Engineer: The binder covers a mostly helical surface of a DRTGG domain-containing protein from a Spirochaetales bacterium, where hydrophobic side chains lie among charged ones beside a loop.

The target sequence is MTFSDVLDAVSAEILNKGKNFESQKIRHIVACDLMSDVLVTEYEEILLVTSLPSEQTARTADMVGAAGILLVNGKAAQSGLAELCRKQNLTLLRTPCSTFETCWRLGGRQGALS

The starting minibinder, 89 residues long, is GTFRPLALQVDSDDEFNLILAVTSNGESRTYRLRVRIEYDDDDDDGYVEATFTIYDSDGHVIATARETLPASRKHIYRQALRFAREQLQ

In silico complex, binder last:
Amino acid sequence: MTFSDVLDAVSAEILNKGKNFESQKIRHIVACDLMSDVLVTEYEEILLVTSLPSEQTARTADMVGAAGILLVNGKAAQSGLAELCRKQNLTLLRTPCSTFETCWRLGGRQGALS
Amino acid sequence: GTFRPLALQVDSDDEFNLILAVTSNGESRTYRLRVRIEYDDDDDDGYVEATFTIYDSDGHVIATARETLPASRKHIYRQALRFAREQLQ
Repeated sequence: MTFSDVLDAVSAEILNKGKNFESQKIRHIVACDLMSDVLVTEYEEILLVTSLPSEQTARTADMVGAAGILLVNGKAAQSGLAELCRKQNLTLLRTPCSTFETCWRLGGRQGALS
Repeated sequence: GTFRPLALQVDSDDEFNLILAVTSNGESRTYRLRVRIEYDDDDDDGYVEATFTIYDSDGHVIATARETLPASRKHIYRQALRFAREQLQ
């Protein structure tokens, strides 16, 4: 799955394109609003799906080597989050979809690629 | 028992701290893992020096180590957790 697939699946807006946006693979979805649960992930090339629009989301995503962040529920990125994503070359997306709708639409595509 | 990171604080480009929980037999203890990263001014080799220090809840040093690691925050983070897991189990 790519970020282009994500944009199509959930009508996402691009807030920041990471360095390898066009070619970056997404192999796992981590949907979580508790950053301590994100900190324990051992998956590679994750898309972090969250409603938390603050700077800490970018710091956590960067620490675990996430491919990008997708904000749900139409959440606007706080300025600290947007700034860190630009500095870190971290893709930042936003969708009007709820967490459940996002996971359902992305999960269908991920499972179909098996 | 369980070992898990509870919180992350990034203090600067070259220092972060983790609060770690270790739970055994229904008892939970917390530790602080401090990670300092030293970048070489001539650093085109892709490696950094990382210093890991574990403090107990009273602020006493439990363990420390210095390792040469790839200049990748993800790799440094995972190695810091591996170090802490080995020391606290």

Analyst: All structures and binding effects here are computed predictions, not measurements. Each mutant is compared with the working design, the best so far. Swaps are always in the binder.

Engineer: Arg73, in the binder's helix, forms a salt bridge with target Asp62 and rests against Met63. Is Arg73 to Glu favourable for binding?

Analyst: Unfavourable, in the prediction. Glu still touches Met63 but puts a negative charge near Asp62, so repulsion is the likely cost.

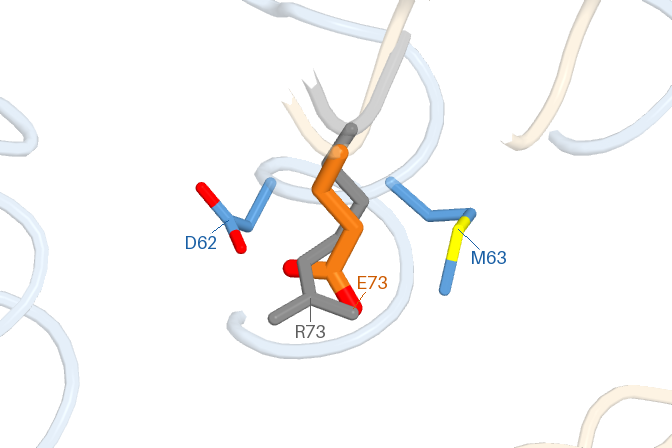
Arg73 to Glu beside target Asp62 and Met63, with the old side chain gray, the new one orange and target residues blue. In every panel, a dashed line is a polar contact in that particular model; the description keeps to bonds found in a majority of the models.

Engineer: In the first strand, Leu8 touches target Leu39 and Met63 and makes a backbone hydrogen bond with Gln56, while Val10 meets Arg59. Do Leu8 to Tyr and Val10 to Ile together weaken or strengthen the grip?

Analyst: They weaken the predicted grip greatly. No reliable bound arrangement emerges, so crowding by the larger side chains is only a guess.

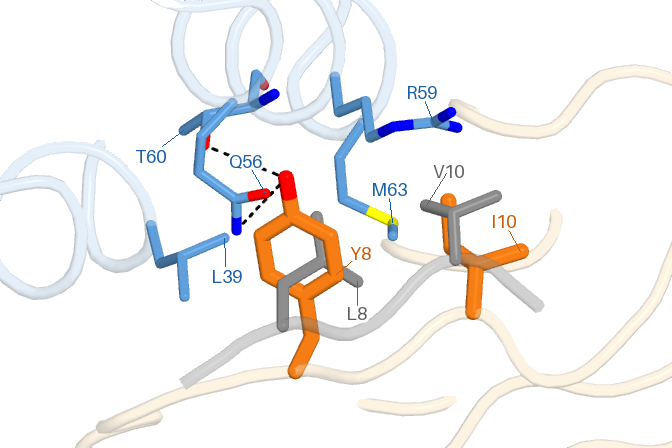
Leu8 to Tyr and Val10 to Ile, with target Leu39, Gln56, Arg59 and Met63.

Engineer: With Val10 to Ile alone, at that contact with target Arg59, which way does binding move?

Analyst: Downward, by the model. Ile still meets Arg59, so the contacts don't explain it. The pair fares worse, suggesting that Tyr8 adds harm of its own.

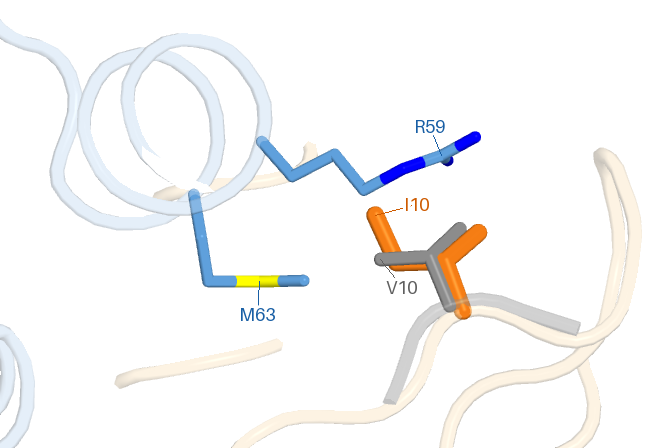
Val10 to Ile near target Arg59 and Met63.

Engineer: Pro5, on the same strand, lies against target Leu39 and Val40. Say we make Pro5 to Trp: gain, loss or no real change?

Analyst: A large predicted loss, with no dependable placement of the binder. Proline's compact ring may fit where a bulky indole cannot.

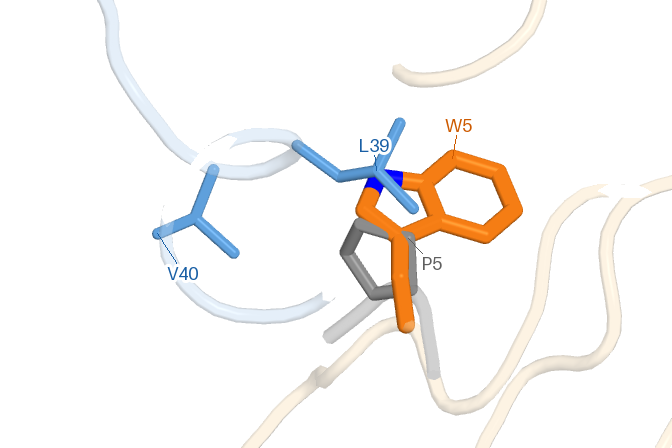
Pro5 to Trp, overlaid on the working design's pose, with target Leu39 and Val40.

Engineer: Arg73 touches target Asp62 and Met63, and its neighbour Lys74 pairs with Glu44 and contacts Val64 and Gly65. Is Arg73 to Lys with Lys74 to Asp favourable or unfavourable?

Analyst: Strongly unfavourable, as computed. Lys73 keeps the old contacts, and Asp74 still touches Val64 and Gly65. Binder Arg78 gains a hydrogen bond to Val64's backbone, but positions 74 and 78 both lose their salt bridges to Glu44. An acid near Glu44 is the likelier culprit, though neither swap is isolated.

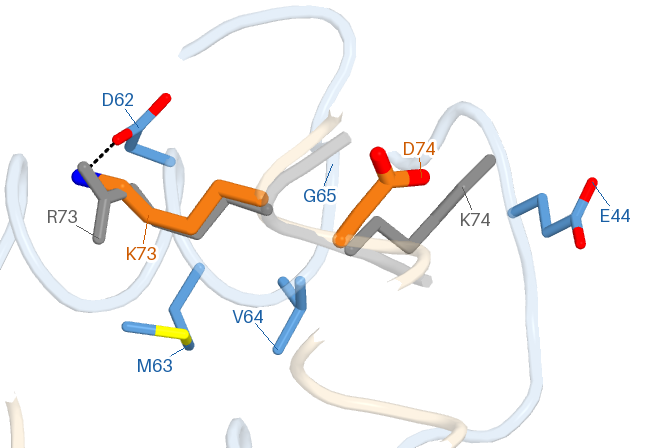
Arg73 to Lys and Lys74 to Asp, with target Glu44, Asp62, Met63, Val64 and Gly65.

Engineer: Phe16, in the second strand, leans on target Met63. What does Phe16 to Met do to the grip?

Analyst: It is predicted to weaken it sharply. The contact survives, but a flexible chain probably covers Met63 less well than a broad aromatic ring.

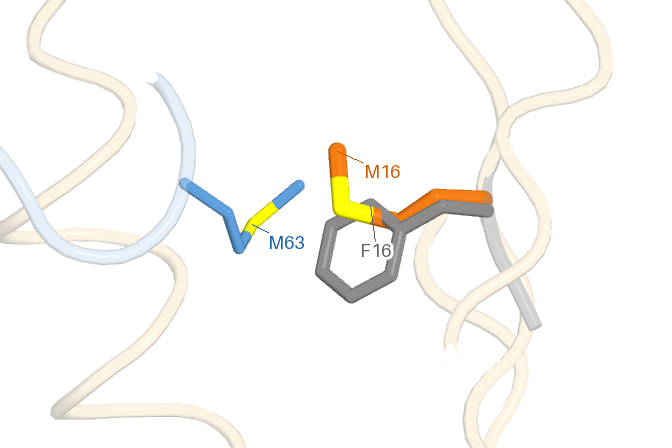
Phe16 to Met next to target Met63.

Engineer: Leu8 sits against target Leu39 and Met63, and Asp13, in a loop, pairs with target Lys87. Where would Leu8 to His plus Asp13 to Ser take binding?

Analyst: Far downward in the prediction, and the bound geometry becomes uncertain. A polar ring on a hydrophobic patch or the removed charge could be responsible.

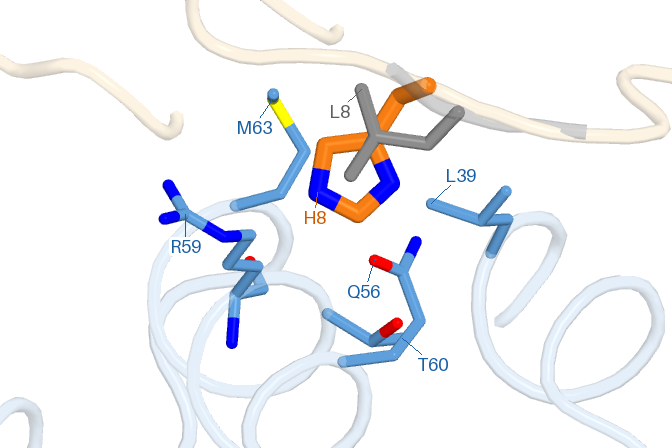
Leu8 to His, with target Leu39, Gln56, Arg59 and Met63.

Engineer: Lys74 has its salt bridge to target Glu44 and touches Val64 and Gly65. Is Lys74 to Ser a gain or a loss?

Analyst: A predicted gain, and this becomes the working design. Ser hydrogen-bonds to Glu44 and still touches Val64. Binder Arg78 now lies against Glu44 and adds hydrogen bonds to the backbone of target Tyr43 and Val64. The smaller side chain may let it settle into the loop.

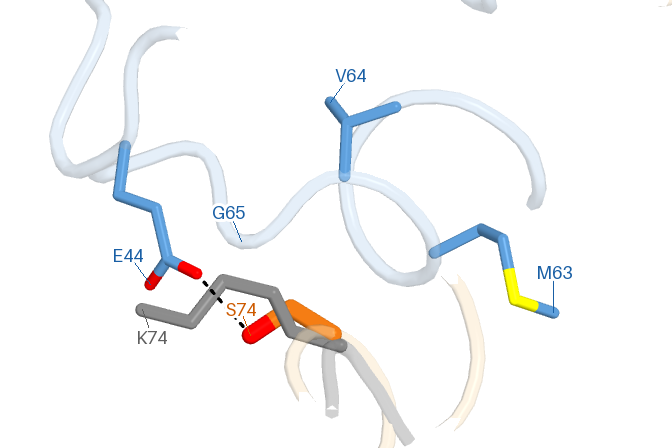
Lys74 to Ser, with target Glu44, Met63, Val64 and Gly65.

Engineer: Arg4, in the first strand, pairs with target Asp37, bonds to Ser36's backbone and touches Val40. Arg78, in the helix, pairs with Glu44 and bonds to the backbone of Thr41, Tyr43 and Val64. Is Arg4 to Ala with Arg78 to Met favourable?

Analyst: The prediction is very unfavourable. Ala4 only grazes Val40, Met78 has no stable contact, and Ser74 loses its bond to Glu44. Removing these polar anchors probably explains it, though their shares are unknown.

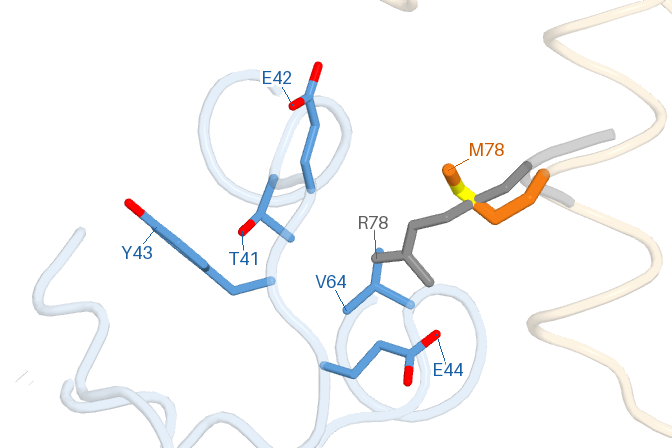
Arg78 to Met, with target Thr41, Tyr43, Glu44 and Val64.

Engineer: Leu6, in the first strand, brushes target Ser36 and Leu39. Tyr77, in the helix, contacts Leu39 and Met63 and hydrogen-bonds to Leu39's backbone. Do Leu6 to Ile and Tyr77 to Met tighten or loosen the grip?

Analyst: They loosen the modelled grip considerably. Ile6 just skims Ser36, Met77 keeps only Met63, and Ser74's bond to Glu44 goes. I suspect the missing tyrosine ring and hydroxyl, but Ile6 may contribute.

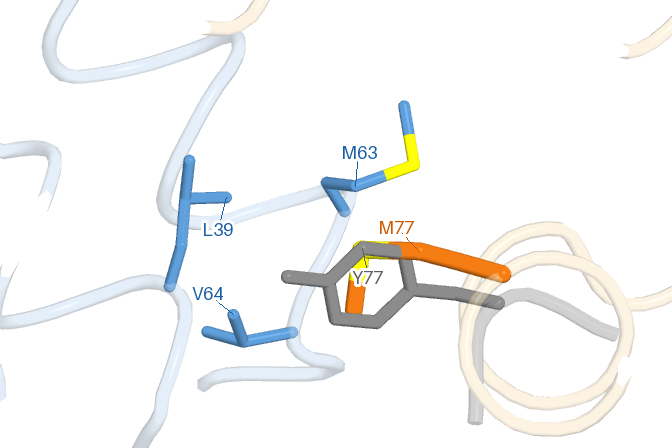
Tyr77 to Met, with target Leu39, Met63 and Val64.

Engineer: Ala21, in the second strand, has no lasting contact with the target. Which way does Ala21 to Thr move binding?

Analyst: Upward, the model says, so Thr21 joins Ser74 in the working design. It makes no lasting contact either, leaving the gain unexplained by the interface. Threonine suits strands and may steady the fold.

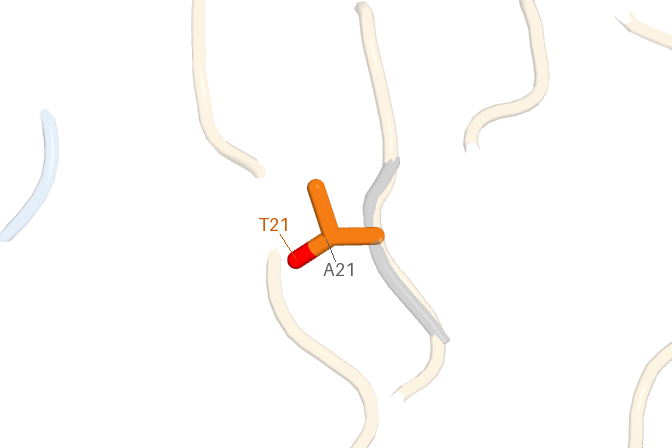
Ala21 to Thr, with no target residue close enough to draw.

Engineer: Say we replace Leu8, on target Leu39 and Met63, and Asp13, paired with Lys87. Gain or loss for Leu8 to Gln with Asp13 to Tyr?

Analyst: A heavy predicted loss, without a convincing bound structure. Again, a polar residue at position 8 comes with removal of the acid, so the causes stay entangled.

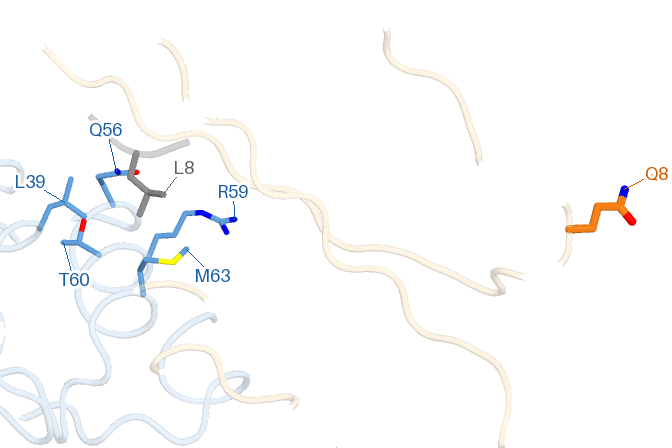
Leu8 to Gln, overlaid on the working design's pose, with target Leu39, Gln56, Arg59 and Met63.

Engineer: Leu8 and Phe16 both touch target Met63, with Leu8 also at Leu39 and Gln56. Is Leu8 to Phe with Phe16 to Val favourable?

Analyst: Markedly unfavourable, by the prediction. Phe8 reaches Leu39, Arg59, Thr60 and Met63, and Val16 still meets Met63. However, the Gln56 backbone bond disappears and binder Val10 leaves Arg59. The new ring may displace the strand, while valine may cover too little.

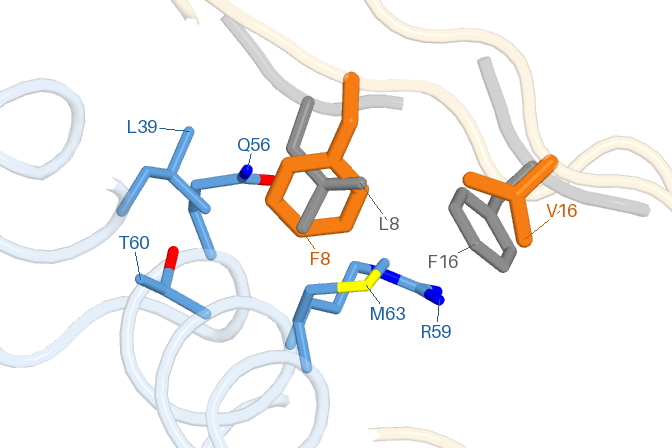
Leu8 to Phe and Phe16 to Val, with target Leu39, Gln56, Arg59, Thr60 and Met63.

Engineer: Pro5 covers target Leu39 and Val40, and Leu8 covers Leu39 and Met63. How does the grip respond to Pro5 to Ile with Leu8 to Thr?

Analyst: It is expected to weaken severely, and the binder finds no trustworthy position. Both new side chains branch near the backbone and may fit poorly around Leu39.

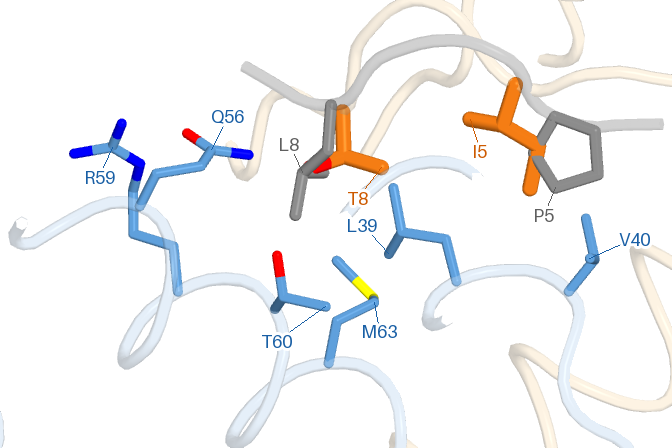
Pro5 to Ile and Leu8 to Thr, with target Leu39, Val40, Gln56 and Met63.

Engineer: Thr68, in the fifth strand, has no regular target contact, while Arg73 pairs with target Asp62 and touches Met63. Where does binding go with Thr68 to Ile and Arg73 to Leu?

Analyst: Upward, as computed, and the working design takes both. Leu73 rests against Asp62 and Met63, so the salt bridge appears dispensable. Hydrophobic packing may replace it, or Ile68, still without steady contact, may help through the fold.

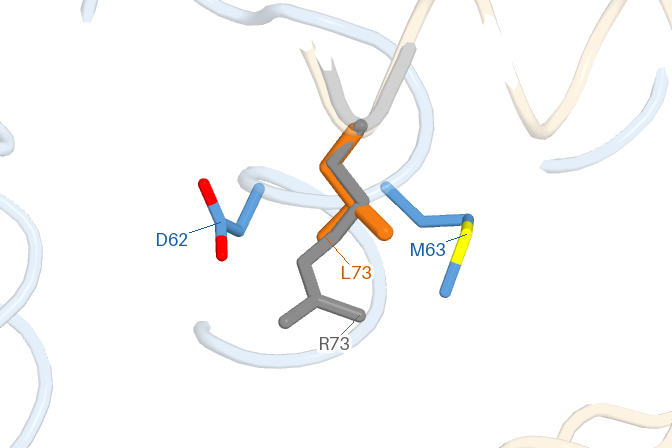
Arg73 to Leu beside target Asp62 and Met63.

Engineer: Neither Val22, in the second strand, nor Ser72, in a loop, holds on to the target. Gain or loss for Val22 to Phe with Ser72 to Lys?

Analyst: No real change is predicted, so neither is kept. Phe22 makes no steady contact, while Lys72 forms a salt bridge to target Glu44. That may add little because binder Ser74 and Arg78 already engage it.

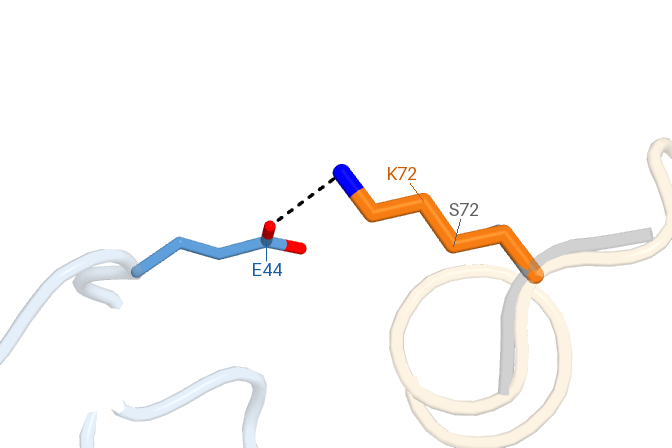
Ser72 to Lys near target Glu44.

Engineer: The binder's Gln87, late in its helix, has no consistent target contact. Is Gln87 to Arg favourable or unfavourable?

Analyst: Neither; the prediction looks neutral, and Gln stays. Arg finds no partner on the target, which probably explains it.

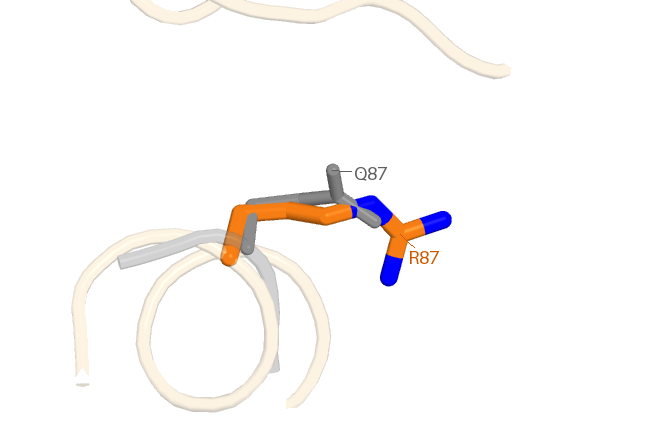
Gln87 to Arg, with no target residue near enough to show.

Engineer: Tyr77 bonds to the backbone of target Leu39 and lies against Leu39 and Met63. Does Tyr77 to Val weaken or strengthen the grip?

Analyst: It weakens the predicted grip drastically, leaving the pose in doubt. Valine lacks both the reach and the hydroxyl, and this single swap supports the earlier suspicion about losing tyrosine.

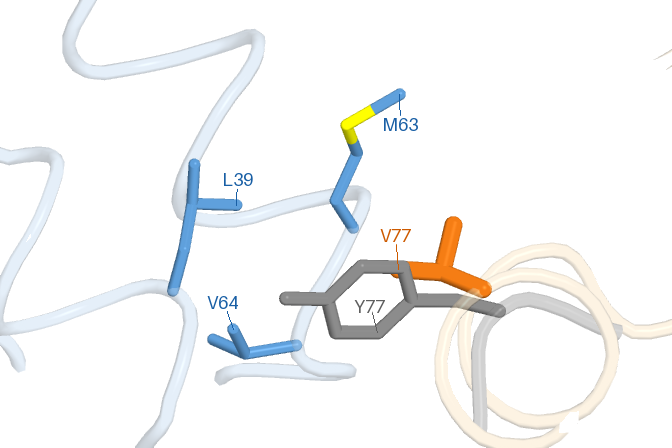
Tyr77 to Val, with target Leu39, Met63 and Val64.

Engineer: The binder's Asp41 is in a loop with no sustained target contact. Which way would Asp41 to Pro move binding?

Analyst: It stays about flat in the model, so Asp remains. Proline makes no steady contact either, and the loop seems to tolerate it.

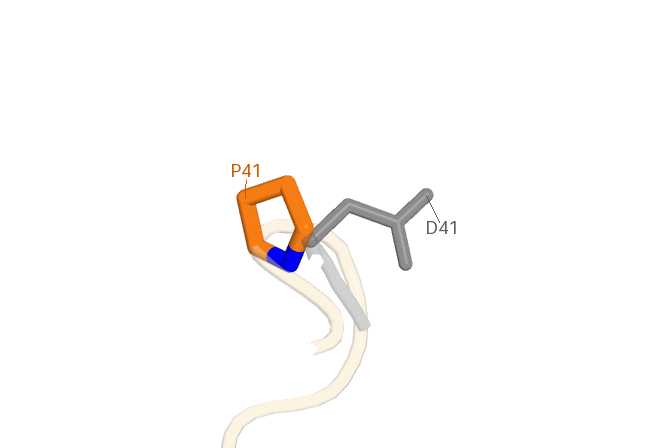
Asp41 to Pro, with no target residue within drawing range.

Engineer: Which design is best overall?

Analyst: The one carrying Ala21 to Thr, Thr68 to Ile, Arg73 to Leu and Lys74 to Ser. It is predicted to bind far better than the start, with a confidently modelled interface.

Its sequence is GTFRPLALQVDSDDEFNLILTVTSNGESRTYRLRVRIEYDDDDDDGYVEATFTIYDSDGHVIATAREILPASLSHIYRQALRFAREQLQ

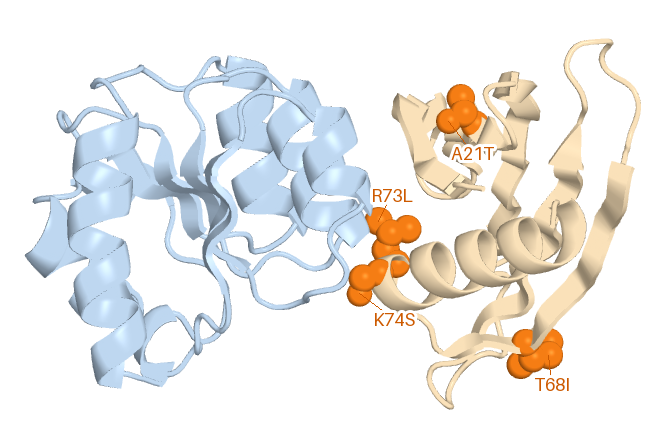
The final complex, with the target pale blue, the binder pale orange and side chains that differ from the start as orange spheres.

Engineer: What does this target want from a binder?

Analyst: The predictions favor close-fitting hydrophobic cover over target Leu39, Val40 and Met63, from compact Pro5, aliphatic Leu8, aromatic Phe16 and Tyr77, whose hydroxyl can bond to the target backbone. Val10 suits target Arg59, and Leu73 fits beside Asp62 and Met63.

Around that patch, they favor Arg4 at target Asp37, and small, polar Ser74 with Arg78 at Glu44 and the nearby backbone. Strand residues Thr21 and Ile68 may help indirectly. The evidence for positions 4, 8, 68 and 78, and for Leu73, comes only from paired swaps.

They argue against acids facing target Asp62 or Glu44, extra bulk at binder positions 5, 8 and 10, polar side chains at 8, and giving up the rings at 16 and 77.